# Shaping a nanobody against a probable 2-phosphosulfolactate phosphatase

The surface this nanobody covers on its target, a probable 2-phosphosulfolactate phosphatase, combines helices, a stretch of loop rich in hydrophobic residues, and the end of the chain. All three CDR loops reach it. Structures and binding effects alike are computed, with a model scoring each interface, and none is measured.

Target sequence: MSDPLSGRKPATVDVVFAPDLVPFADLTEKVVVAIDILRATSTITTALANGAASVTPVLTPAEAFSAAKRQANTLCCGERKGRKVDGFSLGNSPREFTPENIANKHLVTTTTNGTRTIRACLAAKHLLLGSFLNRLAVVKFIQDAKSDVVFVCAGRVGQFCTEDSVFAGACLSFLSSWQLSDAAKTALLLYQHHQADLLTMLKQCDHGRYLVSIDLAEDLDFCAQVDLYPIVPQMIDGRIRQKTIDT

Starting nanobody: QVQLVESGGGLVQAGDSLRLSCAASGRTSRILAMGWFRQALGKEREFVAVIDRSVGITYYTDSVKGRFTISRDNAKNTVYLQMNSLKPEDTAVYYCARSLYANIEQFLKPSGYQYWGQGTQVTVSS

Residues are numbered sequentially along each chain, not by an antibody scheme. Each candidate is built on the running best and compared with it. Replacements are always in the binder.

## Around the target's Ala49 and Gln242

What follows from Leu32 to Ser, Arg53 to Leu and Gly56 to Val? Leu32 rests on the target's Ala49 and Gln242, Arg53 lies against Thr244, and Gly56 grazes Lys140. The combination is computed to be highly unfavorable, and the model cannot place it reliably. Lost packing or a stiffer CDR2 could be responsible.

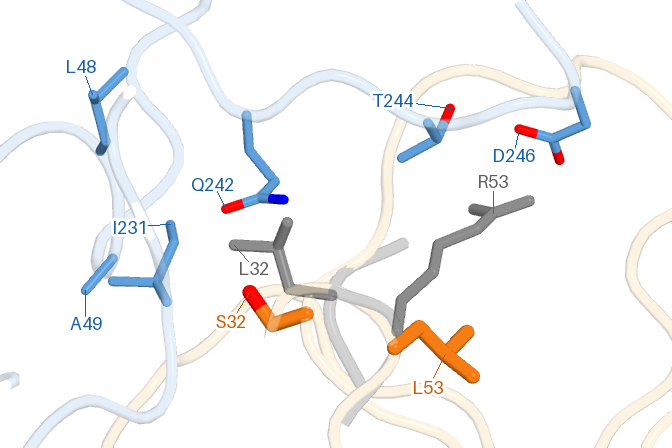
Leu32 to Ser and Arg53 to Leu near the target's Ala49, Gln242 and Thr244, with old side chains gray, new ones orange and target residues blue. The close-ups each come from a single predicted structure, whose polar contacts are dashed; some don't hold up in repeat predictions, and the text doesn't count them.

How does CDR3 take Leu100 to Phe, Ala102 to Val and Glu105 to Asp? Leu100 skims the target's Ala49 and Gly51, Ala102 touches Pro230 and shares a backbone hydrogen bond with Ala49, and Glu105 meets Leu228. This candidate is expected to be a much weaker binder. Its position is uncertain, though extra bulk beside a backbone pairing is a plausible obstacle.

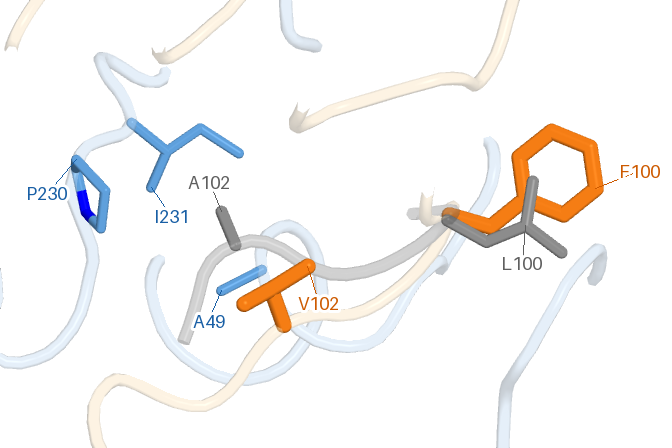
Ala102 to Val and Leu100 to Phe beside the target's Ala49, Pro230 and Ile231.

What about Thr28 to Tyr, Leu32 to Met and Tyr59 to Met? Leu32 sits on the target's Ala49 and Gln242, Tyr59 brushes Pro230, and Thr28 has no lasting partner. By the score, the result is far inferior. With no dependable bound structure, the cause stays open.

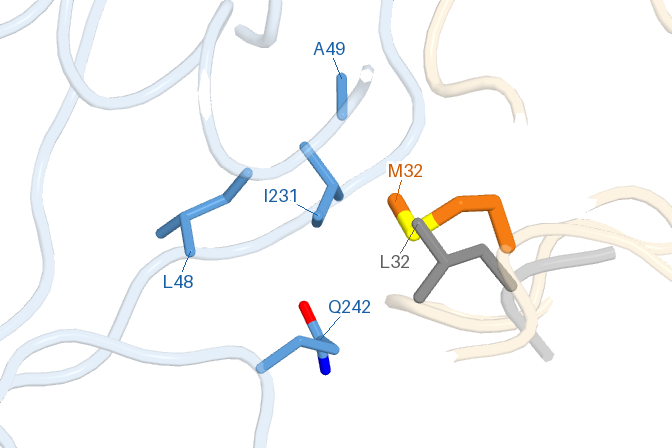
Leu32 to Met near the target's Leu48, Ala49 and Gln242.

## The target's Pro230 loop and the helix beside it

Where do Met34 to Ser, Asp52 to Tyr and Glu105 to Lys lead? Met34 has no regular target contact, Asp52 lies on Pro230, and Glu105 on Leu228. The candidate is expected to be a stronger binder and becomes the running best. Tyr52 stays on Pro230, while Lys105 keeps Leu228 and adds a hydrogen bond to Gln225. The binder's Ser54 gains packing on Ile231 and a hydrogen bond to the Val232 backbone, although its Phe107 leaves Pro230. Aromatic rings suit proline, and lysine has a long reach, but the credit cannot be divided.

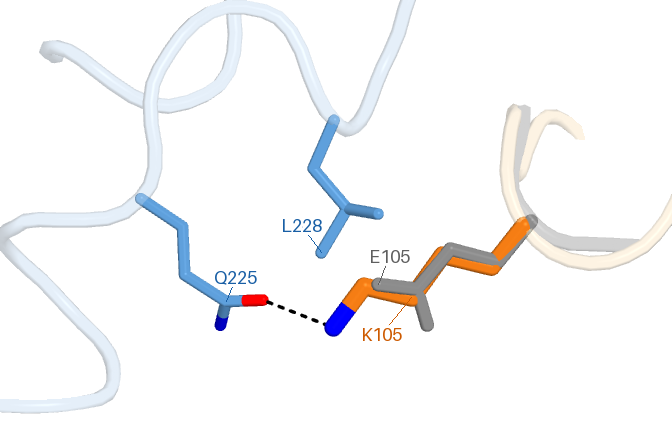
Glu105 to Lys beside the target's Gln225 and Leu228.

How do Leu32 to Ile, Ile57 to Val and Tyr101 to Ser compare? Leu32 contacts the target's Ala49 and Gln242, Ile57 spans Leu136, Ala137, Lys140 and Pro230, and Tyr101 covers Asn50 and Pro99. Together they are computed to be very unfavorable. No trustworthy arrangement emerges, perhaps because two packing side chains shrink at once.

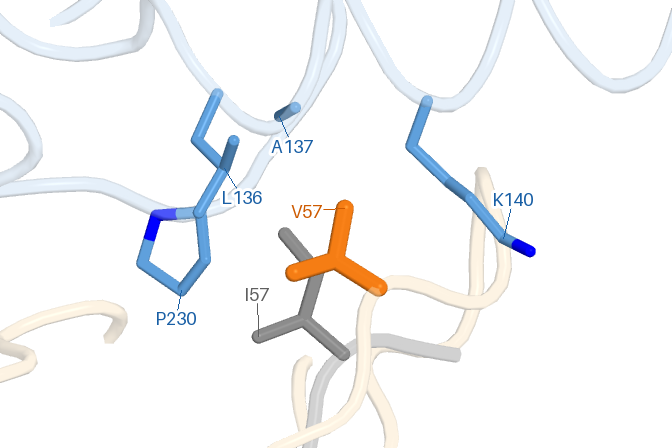
Ile57 to Val among the target's Leu136, Ala137, Lys140 and Pro230.

What happens with Val55 to Ile, Ile57 to Asp and Tyr101 to Phe? Val55 nestles against the target's Ala137, Lys140 and Phe141, with Ile57 on the same helix and Tyr101 on Asn50 and Pro99. A far weaker binder is expected. Phe101 keeps both partners and Asp57 forms a salt bridge with Lys140, but Ile55 only grazes that lysine, and Ser54 loses Ile231 and Val232. The ion pair, even with new contacts elsewhere to Thr244 and Ile245, apparently cannot repay the lost hydrophobic packing.

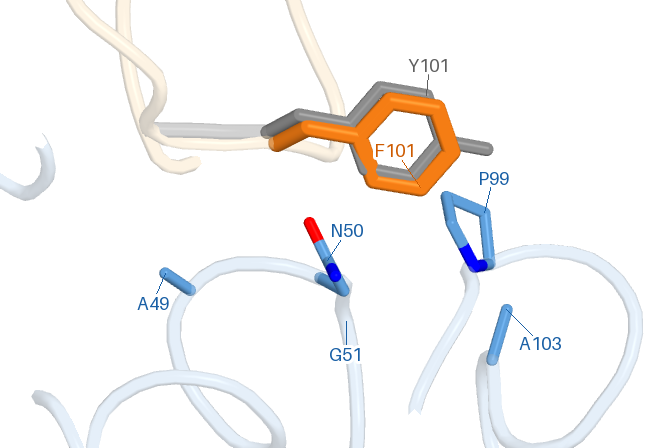
Tyr101 to Phe near the target's Asn50 and Pro99.

What is the effect of Ile104 to Val with Leu108 to Arg? Ile104 lies on the target's Leu228 and Pro230 and pairs with the Leu228 backbone, while Leu108 has no steady partner. The pair is superior by the score, and both replacements carry forward. Val104 preserves those contacts and Arg108 adds none, so the contacts leave the gain unexplained.

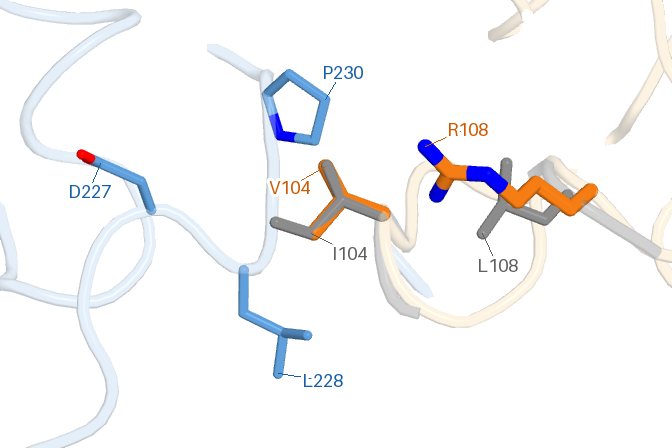
Ile104 to Val and Leu108 to Arg near the target's Asp227, Leu228 and Pro230.

## The center and rim of the footprint

How does the interface respond to Ser54 to Arg and Asn103 to Gly? Ser54 touches the target's Ile231 and hydrogen-bonds to Gln242 and the Val232 backbone, and Asn103 leans on Tyr229. The change is computed to be strongly unfavorable, leaving the binder without a clear placement. Arginine may not fit serine's niche, and glycine may loosen CDR3.

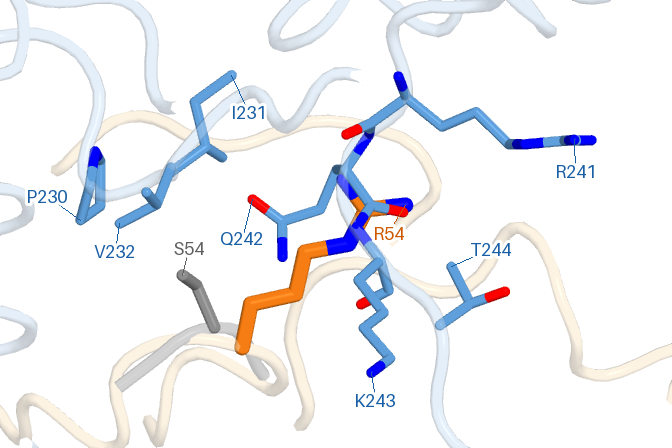
Ser54 to Arg among the target's Ile231, Val232 and Gln242.

What comes of Tyr52 to Pro, Val55 to Asn and Ile57 to Pro? Between them, these CDR2 residues cover the target's Pro230 and the helix face from Leu136 to Phe141. The candidate is greatly inferior by the score, and its docking is unresolved. Two prolines could distort the loop, while asparagine brings polarity to a largely hydrophobic patch.

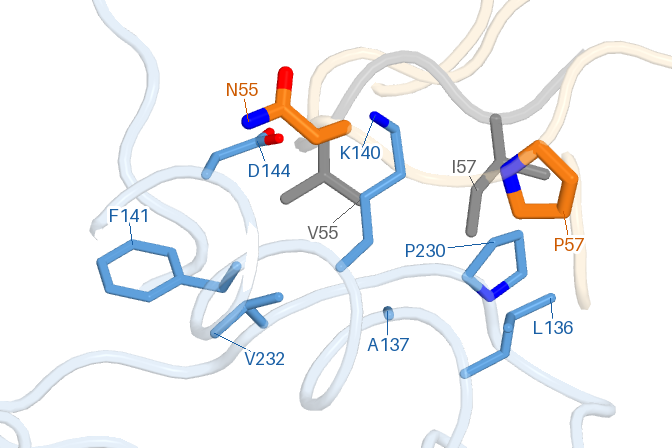
Val55 to Asn and Ile57 to Pro by the target's Leu136, Ala137, Lys140 and Phe141.

What does Arg53 to Lys do alone, where arginine lies against the target's Thr244? Predicted binding is about the same, and Arg53 stays. Lysine makes the same contact, suggesting that the guanidinium group is dispensable.

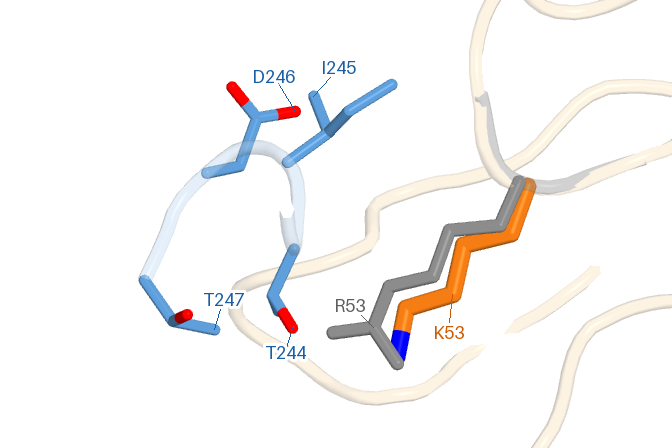
Arg53 to Lys beside the target's Thr244 and Ile245.

And Arg30 to Tyr with Leu100 to Ile? Arg30 both contacts and hydrogen-bonds to the target's Asn104, while Leu100 skims Ala49 and Gly51. This one is expected to be a weaker binder. Ile100 keeps the same light touch, but Tyr30 hardly reaches Asn104, making the missing hydrogen bond a likely, though not isolated, cause.

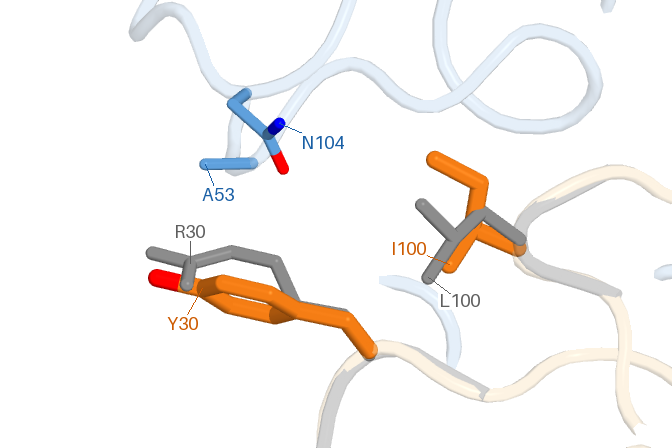
Arg30 to Tyr and Leu100 to Ile with the target's Ala53 and Asn104.

What if the only replacement is Asn103 to Ile, next to the target's Tyr229? The score rates it far inferior. Isoleucine still meets Tyr229, while the binder's Arg53 loses Thr244 and its Val55 gains Ile245. These shifts explain little, but asparagine may support a loop shape that neither isoleucine nor glycine holds.

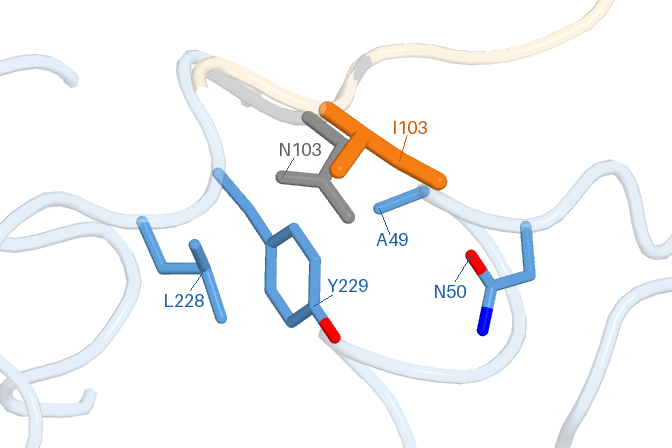
Asn103 to Ile near the target's Leu228 and Tyr229.

## The flanks of CDR3 and CDR2

What does Phe107 to Asn bring, now that this ring has no steady target contact? It is computed to be favorable and joins the running best. Asn107 finds no partner either, and the binder's Ala102 loses its packing on Ala49. Any benefit is probably indirect, perhaps from removing an exposed hydrophobic group.

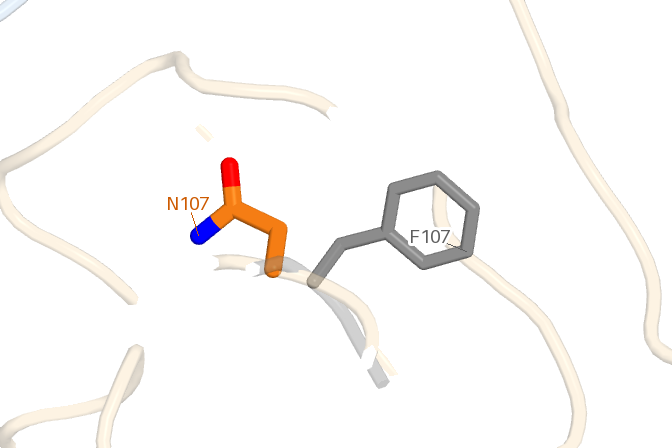
Phe107 to Asn, with no target residue close enough to be drawn.

How do Tyr52 to Val and Tyr101 to Met fare? The first ring lies on the target's Pro230, the second on Asn50 and Pro99. The candidate is expected to bind much more weakly, and no convincing complex forms in the model. Giving up two aromatic faces against prolines may be the reason.

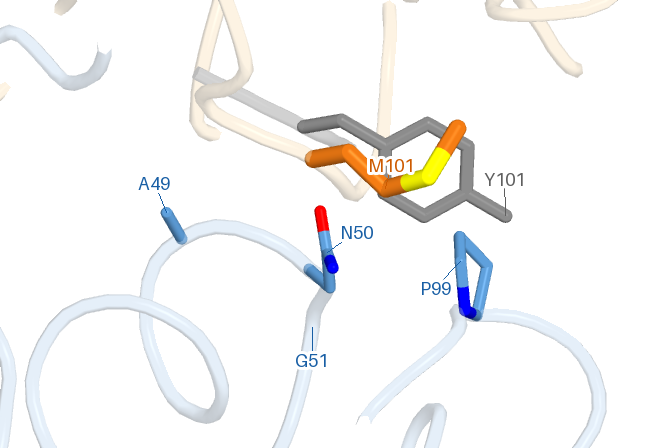
Tyr101 to Met near the target's Asn50 and Pro99.

What about Arg53 to Ser, on the target's Thr244? The score is essentially level, so arginine is retained. Serine also reaches Thr244, which implies that neither length nor positive charge is needed here.

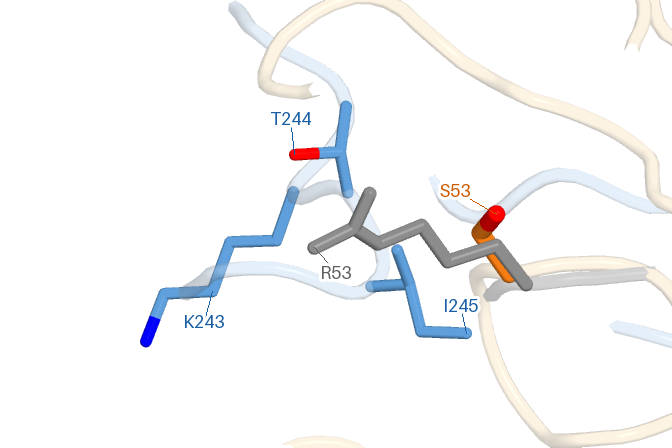
Arg53 to Ser beside the target's Lys243, Thr244 and Ile245.

What results from Leu32 to Trp, Arg53 to Asp and Tyr59 to Phe? Leu32 now only brushes the target's Leu48, Ala49 and Gln242, Arg53 meets Thr244, and Tyr59 grazes Leu136 and Asp227. The trio is computed to be highly unfavorable. The binder shifts, with Trp32 pressing on Gln242 and Thr244, Asp53 just reaching Ile245, and Phe59 out of contact. Arg30 loses its packing on Asn104, and Ser54 loses Ile231 and Val232. The bulky indole may be levering the loops away.

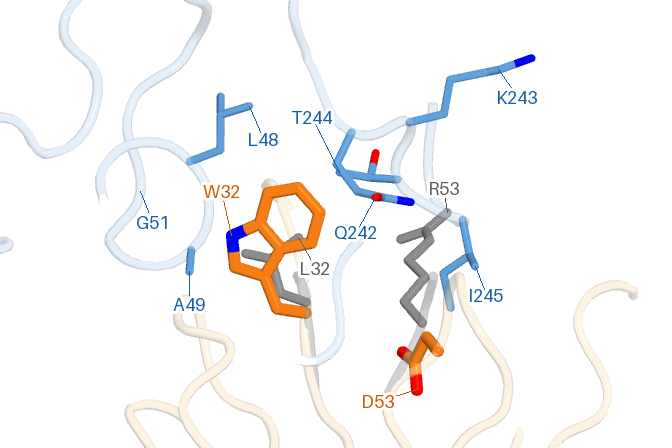
Leu32 to Trp and Arg53 to Asp near the target's Ala49, Gln242, Thr244 and Ile245.

What does Ile57 to Thr do by itself, where isoleucine bridges the target's Leu136, Ala137 and Pro230? It is expected to make a far weaker binder. Threonine only skims Lys140 and Pro230. Shorter and more polar, it seems unable to fill this hydrophobic gap, a reading that also fits the candidates with Val, Asp and Pro here.

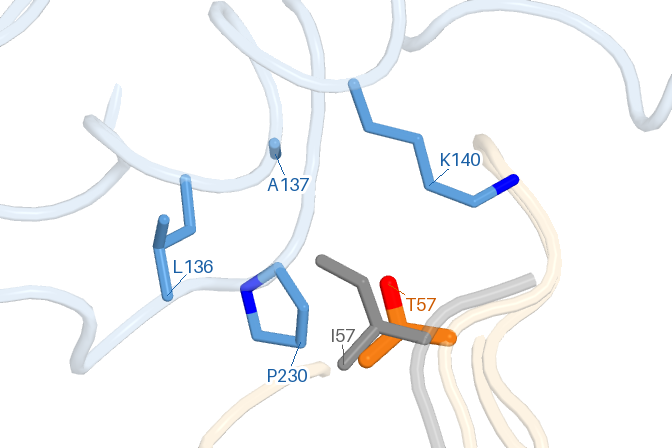
Ile57 to Thr among the target's Leu136, Ala137, Lys140 and Pro230.

## What this surface asks for

The best design overall carries Met34 to Ser, Asp52 to Tyr, Ile104 to Val, Glu105 to Lys, Phe107 to Asn and Leu108 to Arg. It is far superior to the start by the score, and its interface is predicted with confidence.

Final nanobody: QVQLVESGGGLVQAGDSLRLSCAASGRTSRILASGWFRQALGKEREFVAVIYRSVGITYYTDSVKGRFTISRDNAKNTVYLQMNSLKPEDTAVYYCARSLYANVKQNRKPSGYQYWGQGTQVTVSS

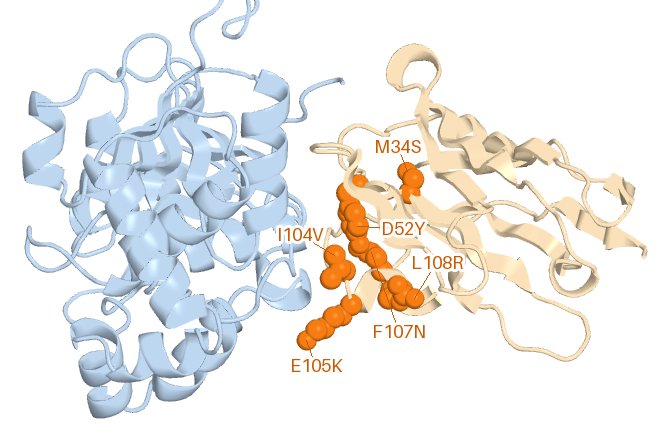
The final complex, with the target pale blue, the binder pale orange and side chains that differ from the start as orange spheres.

In CDR2, the predictions favor hydrophobic Val55 and Ile57 against the target's Leu136 to Phe141 helix face, Tyr52 on Pro230, and a small, polar Ser54 bonding to Val232 and Gln242. Position 53 accepts Arg, Lys or Ser.

In CDR3, they favor an aromatic residue at 101 over the target's Pro99, compact Ala102 and Val104 pairing with the backbones of Ala49 and Leu228, Asn103 against Tyr229, and Lys105 reaching Gln225. Polar residues suit 107 and 108, which lie off the target. In CDR1, Arg30 supplies a hydrogen bond to the target's Asn104.

The clearest things to avoid, each tested alone, are threonine at 57 and isoleucine at 103. Combined replacements also caution against prolines in CDR2, added bulk at 54 or 102, and replacing Leu32, although they cannot convict any single change.